User: The target is the ribosomal subunit interface protein from Marinicella.

Target sequence: MQIQVNTDHHVKGGDLLKQHVEDLLNGSLNNFKDEVTRIEVYVADENSHKGGDDDLRCTMEARIRGLKPIAVTHHAENIHAAIDGATDRMVRSVRKTVEKRREV

Starting nanobody, numbered sequentially along the chain: DVQLVESGGGLVNPGGSLRLSCAASGRTSSIGAMGWFRQAPGKEREFVVAINRAGITADAVSLEGRFTISRDNAKNTVYLQINSLRPEDTAVYYCASFEGDDEVIGIHEESYDYWGQGTLVTVSS

A model of the two together, with the target as the first chain:
């Protein structure tokens, strides 16, 4: 499973953030490693121009073998919460998608 | 199948605003997400904004938040509000729908199953 992490220029994160996301996704999606070929991760700071509690966004797009790509998005107050929330949404959505195909 | 009909395109001055509509019909219960793409003359079609059944939205960062999507579930219709229009926004705007669960969205055109015919937006230069 290939993992690409993209951040906008307002988000601090280097190789350590990328490695954390890779470890998290590889662990969380291990049961689907034969189906999921690629995850693209986008982290952005939306609050540079607004006040608010949920100023980070993490969007993840999964490429699943033989299926169209699916994406999920989560907003949170900090980068780790945004990534964790997006990861939970992705695991649920991949499970639903893969299990629906296996039932056919 | 799902059929999508866009409306609301036209000629506008720079700095103006426009509201596009897309009405879905047919097998609308299967729609997980609806979104807007656009194609400028001589360019590839690009993602603008989308909304899923859970009300979660995603938009292209390069568009600086000038594009806002909303939906009316009773009418099976999504709207695109375009503010601060620029000549570069001149394009055919396409509505698209994506079969999926409530939490998924599509950010690339290959995720979308059904497409409208498009509505032309022209911003005078």

Expert: All structures and binding effects here are computed estimates that only experiments could confirm.

User: What does D102E do in the binder's CDR3 loop?

Expert: It scores level with the starting design, which remains the incumbent. Asp102 has no stable contact, whereas the longer Glu102 reaches a salt bridge with the target's Lys96, and the binder's Asp101 gains a hydrogen bond to target Ser93. These additions bring no predicted benefit, perhaps because water competes for exposed polar groups.

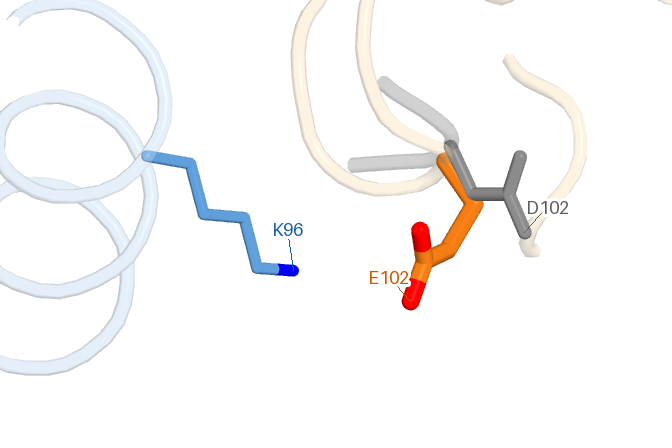
D102E is shown near Lys96, with the old side chain gray, the new one orange and the target blue. Here and below, any dashes link polar atoms that lie close in one sampled model; the description keeps to bonds found in a majority of the models.

User: What about I107L, also in CDR3?

Expert: Computed binding is essentially unchanged, so the incumbent stays. Ile107 rests against Tyr42, Thr59 and Glu61 on the target's strands. Leucine, equally large but branched differently, lies against target Ala71 instead, and the binder's Ile105 loses its packing there. The Asp101 bond to target Ser93 appears again. One nonpolar arrangement seems to substitute for another.

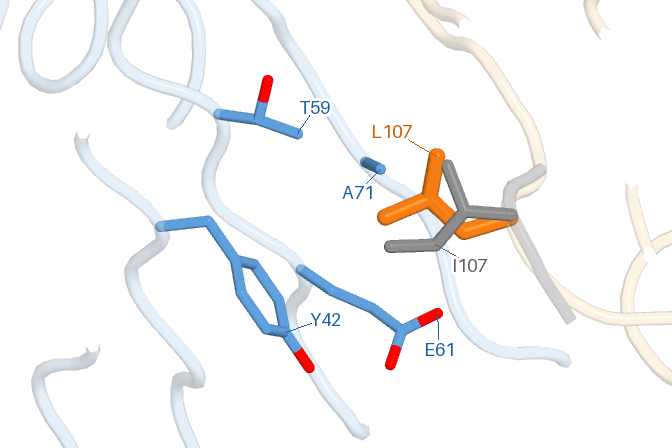
I107L is shown with the target's Tyr42, Thr59, Glu61 and Ala71.

User: How does E103Y fare in that loop?

Expert: It scores far below the incumbent. Glu103 forms salt bridges with Arg89 and Arg92 on a target helix, and with tyrosine the binder has no reliable predicted placement. A bulky neutral ring probably cannot replace the negative charge those arginines pair with.

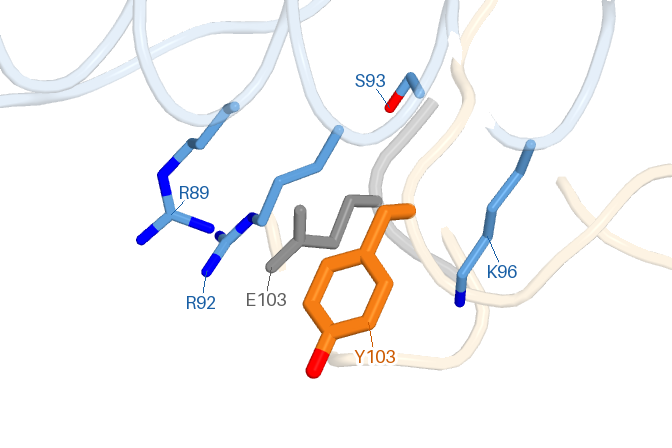
E103Y is shown with the target's Arg89, Arg92, Ser93 and Lys96.

User: And Y112K, further along CDR3?

Expert: This replacement is expected to hurt badly. Tyr112 makes no lasting contact with the target, yet the lysine variant cannot be positioned with confidence. Direct contacts do not explain this, though the tyrosine may support the loop's shape.

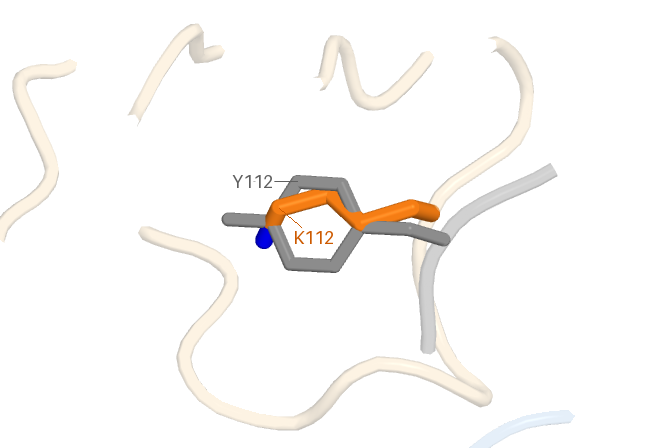
Y112K is shown, with no target residue near enough to draw.

User: What if the replacement is Y112I?

Expert: Computed binding again goes down sharply. Neither residue holds on to the target. The binder's Ile107 loses its packing on target Tyr42, while Asp101 gains a hydrogen bond to target Ser93 and Glu103 leans on target Arg89. These shifts suggest an indirect effect on the loop, and being hydrophobic appears insufficient at position 112.

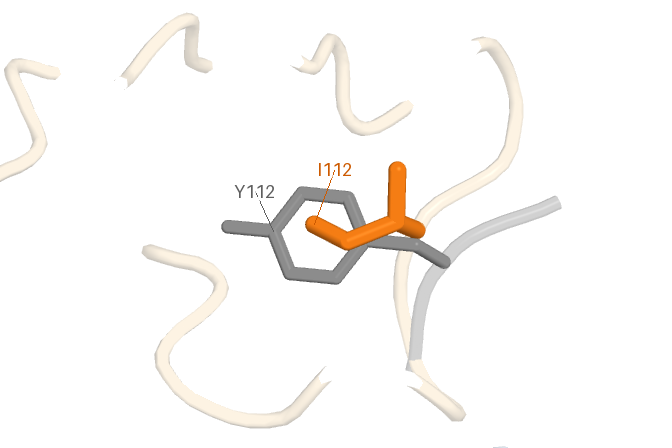
Y112I is shown, with no target residue within drawing range.

User: What happens with I107V?

Expert: The variant scores below the incumbent. Valine gives up isoleucine's contacts with the target's Tyr42, Thr59 and Glu61 and settles against Ala71. Leucine makes a similar switch without a penalty, so the likely difference is size: valine has one carbon fewer to bury.

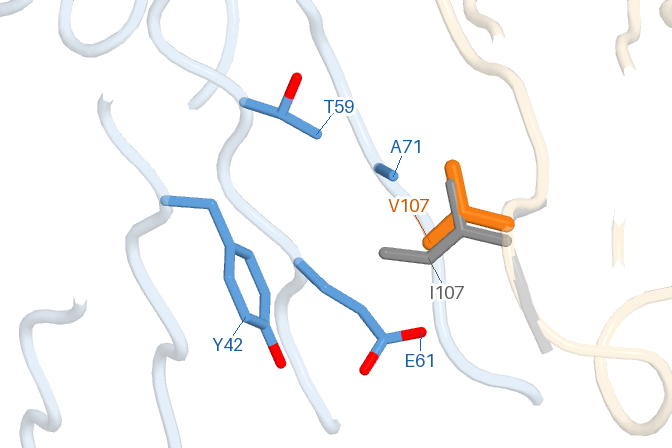
I107V is shown with the target's Tyr42, Thr59, Glu61 and Ala71.

User: What about combining D102E and I107L?

Expert: The pair scores about even with the incumbent and is not kept. Glu102, like the aspartate before it, finds no steady partner here, and Leu107 again trades the target's Tyr42, Thr59 and Glu61 for Ala71. Each is neutral alone, and together they add nothing.

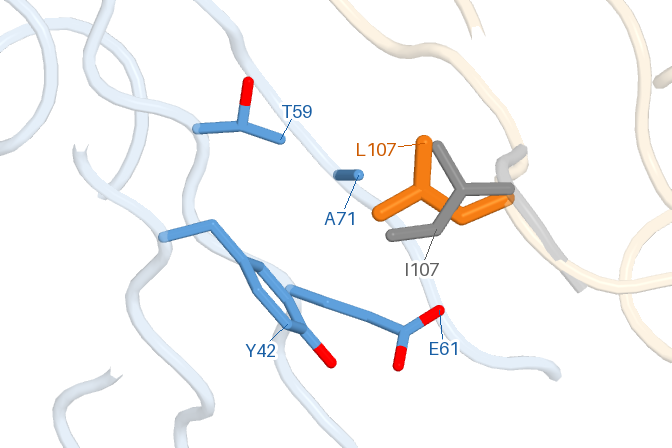
The I107L replacement is shown with the target's Tyr42, Thr59, Glu61 and Ala71.

User: How do S111T and Y112F do together in CDR3?

Expert: They are expected to hurt considerably. Thr111 keeps serine's hydrogen bond to the backbone of target Pro69, and Phe112, like tyrosine, stays off the target. The binder's Phe98 loses contact with target Ile70, while Ile105 and His108 gain packing on target Val72 and Glu61, respectively. The drop fits the sensitivity of position 112, but the extra methyl at 111 could also be responsible.

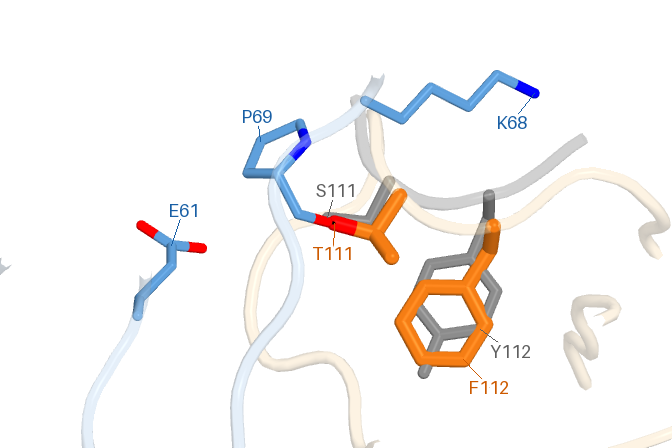
S111T and Y112F are shown with the target's Glu61, Lys68 and Pro69.

User: What does F98L do near the start of CDR3?

Expert: Computed binding goes up, and this variant becomes the incumbent. Phe98 sits against target Ile70, whereas the smaller leucine only grazes Lys68. Elsewhere, the binder's Thr57 gains a backbone hydrogen bond to target His75, Asp101 bonds to target Ser93, and Glu103 packs against target Arg89. Removing the ring may let the binder settle better, although those last contacts also appear in variants that do not improve.

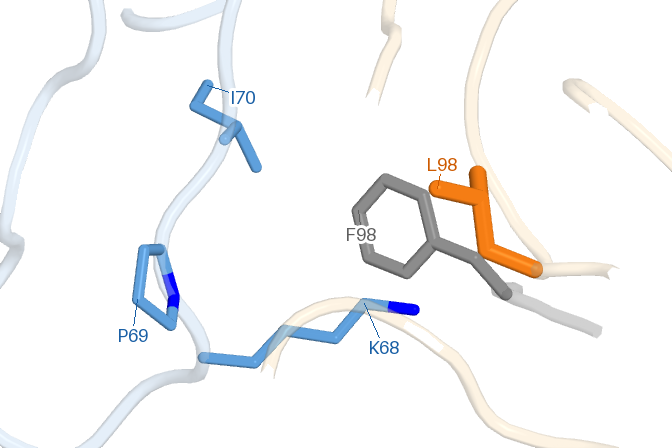
F98L is shown with the target's Lys68, Pro69 and Ile70.

User: With Leu98 in place, what does D102E do?

Expert: It makes no appreciable difference to the score, and the incumbent stands. Asp102 has no persistent contact, and glutamate merely brushes the target's Lys96, apparently too lightly to matter.

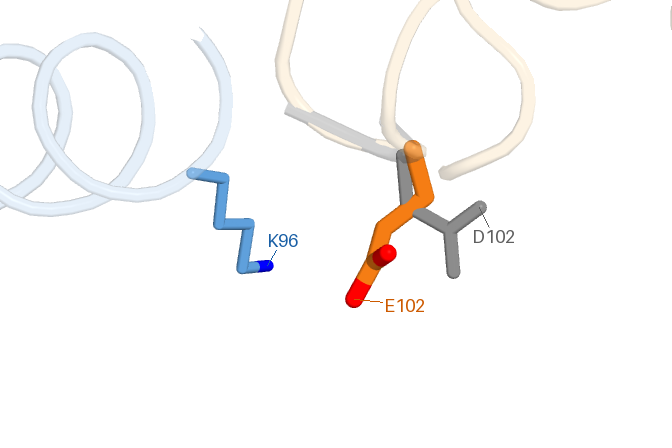
D102E is shown with the target's Lys96.

User: And E110D in the same loop?

Expert: Computed binding holds steady, so the incumbent keeps Glu110. Aspartate preserves both the salt bridge with target Arg63 and the packing on Pro69. It also lies near the negative charge of target Glu61, with no evident net cost. Either acid seems able to serve Arg63.

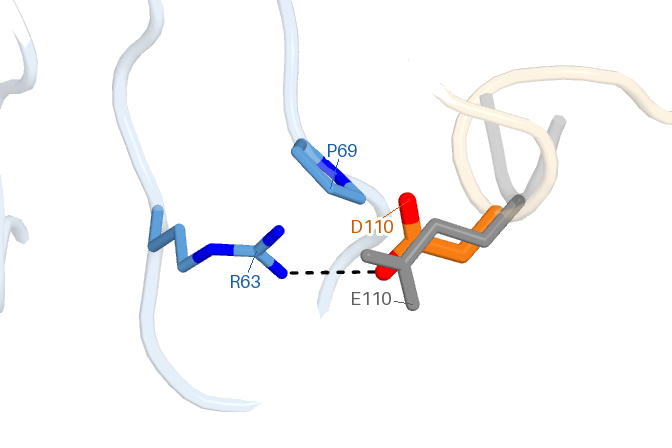
E110D is shown with the target's Arg63 and Pro69.

User: What about V104A with S111Q, both in CDR3?

Expert: This variant scores far below the incumbent. Val104 normally covers target Ile70 and Ser111 bonds to the backbone of target Pro69, but the variant yields no dependable binding geometry. Alanine offers less nonpolar surface and glutamine may be too long for serine's place. Their effects cannot be separated.

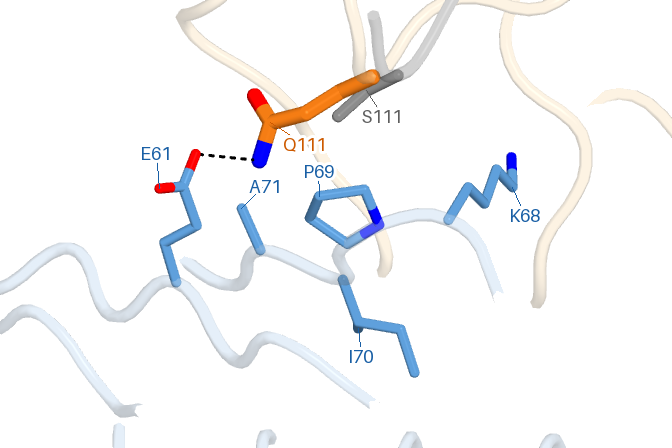
The S111Q replacement is shown with the target's Glu61, Lys68, Pro69, Ile70 and Ala71.

User: How do A54L and T57S fare in the CDR2 loop?

Expert: They are expected to help, and both join Leu98 in the new incumbent. Ala54 has no stable contact, while leucine just reaches target Arg89. Ser57 keeps threonine's backbone hydrogen bond to target His75, and the binder's Ala58 gains packing on target Thr73. CDR2 may fit more closely against that strand, but neither replacement can be credited alone.

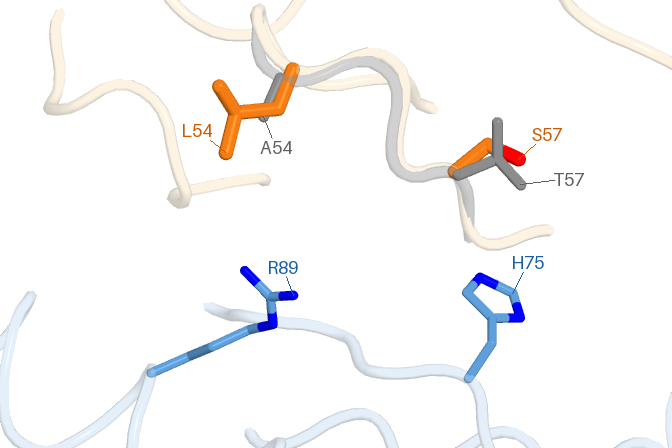
T57S and A54L are shown with the target's His75 and Arg89.

User: What about R53W in CDR2 together with I107L?

Expert: Computed binding goes down. Neither arginine nor tryptophan at 53 engages the target steadily. Leu107 keeps the target's Thr59 and Glu61, loses Tyr42 and adds Ala71. Since I107L is neutral in the earlier background, an indirect effect of tryptophan is plausible, though this pair does not isolate it.

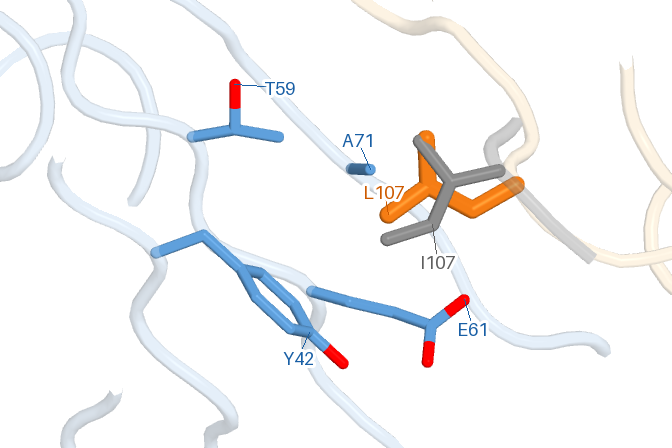
The I107L replacement is shown with the target's Tyr42, Thr59, Glu61 and Ala71.

User: What happens with S57T and L98R?

Expert: The pair scores below the incumbent. The binder's restored Thr57 retains the backbone hydrogen bond to target His75. Arg98 goes beyond leucine's light touch on target Lys68 and bonds to the backbone of Pro69, while a backbone hydrogen bond to Lys68 passes from the binder's Glu99 to Tyr112. A positive charge near that lysine may be unfavorable, or the return to threonine may undo some of the earlier gain.

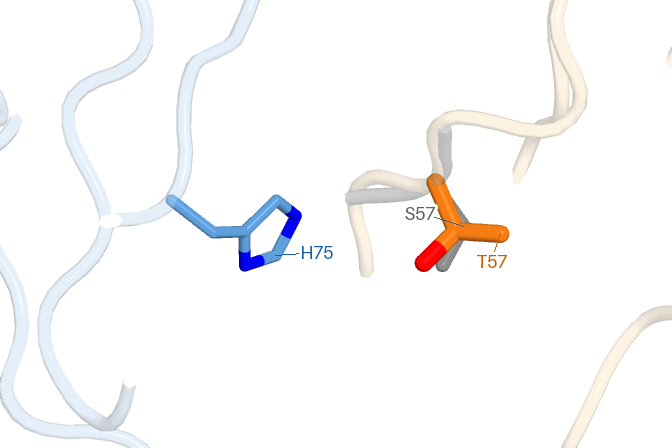
The S57T replacement is shown with the target's His75.

User: And D59S in CDR2 with E103K?

Expert: These are expected to hurt severely. The binder's Asp59 holds target Arg57 through a salt bridge and a backbone hydrogen bond, and Glu103 pairs with target Arg89 and Arg92. With both acids gone, no trustworthy complex is predicted. Lysine would probably repel the arginines, in keeping with the loss from E103Y, but the share due to D59S is unknown.

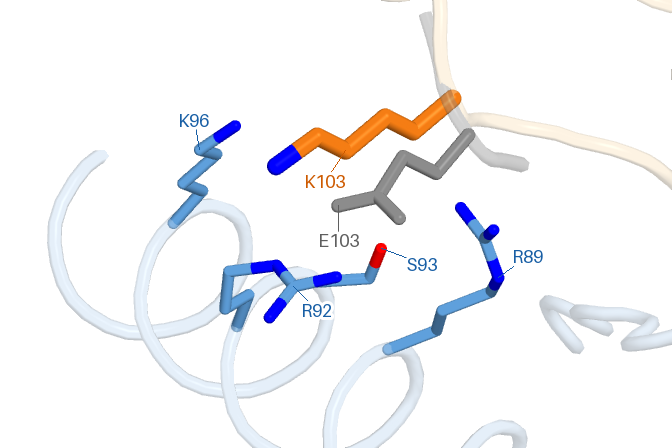
E103K is shown with the target's Arg89, Arg92, Ser93 and Lys96, with the variant overlaid on the earlier design's pose.

User: How about D101N and H108L in CDR3?

Expert: Together they bring computed binding down. Asn101 keeps the hydrogen bond to target Ser93 and the packing on Lys96, but loses the packing on Ser93 and carries no charge. Leu108 swaps histidine's hydrogen bond to target Glu61 for packing on Glu61 and Pro69, and the binder's Ile105 gains contact with target Val72. The added packing apparently fails to repay the lost polar character, though either replacement could be the cause.

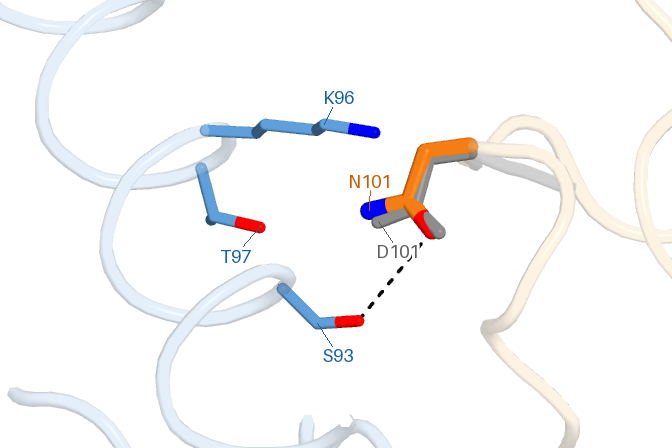
The D101N replacement is shown with the target's Ser93, Lys96 and Thr97.

User: What does D102E do in the current incumbent?

Expert: It scores about the same and is not adopted. Glutamate forms the salt bridge with target Lys96 that aspartate lacks. Whether that bridge forms or not, this replacement leaves predicted binding where it is.

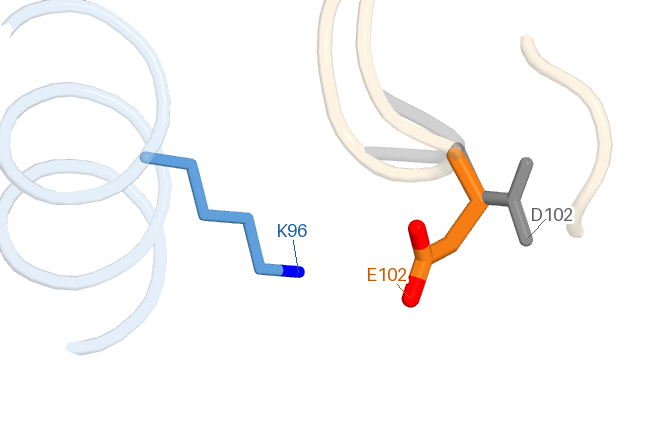
D102E is shown with the target's Lys96.

User: Which design is best overall, and what does this target want from a binder?

Expert: The best carries A54L, T57S and F98L. It scores far above the starting design, and its interface is predicted with confidence.

Final sequence: DVQLVESGGGLVNPGGSLRLSCAASGRTSSIGAMGWFRQAPGKEREFVVAINRLGISADAVSLEGRFTISRDNAKNTVYLQINSLRPEDTAVYYCASLEGDDEVIGIHEESYDYWGQGTLVTVSS

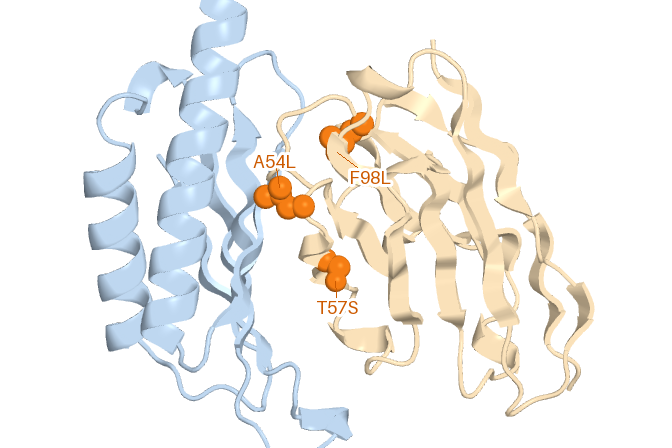
The whole final complex is shown with the target pale blue, the binder pale orange and the side chains that differ from the start as orange spheres.

The predictions favor acidic binder residues facing the target's positive charges: Glu103 against Arg89 and Arg92, Asp59 against Arg57, either acid at 110 against Arg63, and Asp113 against Lys68. Of these, Glu103 has the clearest support, while Asp113 is never varied.

Along the target's strands, they favor nonpolar side chains. The binder's Val104 covers Ile70, Ile105 pairs its backbone with Ala71, and position 107 suits isoleucine, which lies on Tyr42, Thr59 and Glu61, or the equally large leucine. Polar binder residues complete the modelled fit, with Asp101 bonding to Ser93, His108 to Glu61 and Ser111 to the Pro69 backbone.

Leucine is favored over phenylalanine at binder position 98, and Leu54 with Ser57 is favored as a pair, in a CDR2 that lies along target Thr73 and His75. The changes to avoid are removing the acid at 103, shrinking 107 to valine and replacing Tyr112, which seems to matter without gripping the target. An extra contact, such as Glu102 reaching target Lys96, is no guarantee of better predicted binding.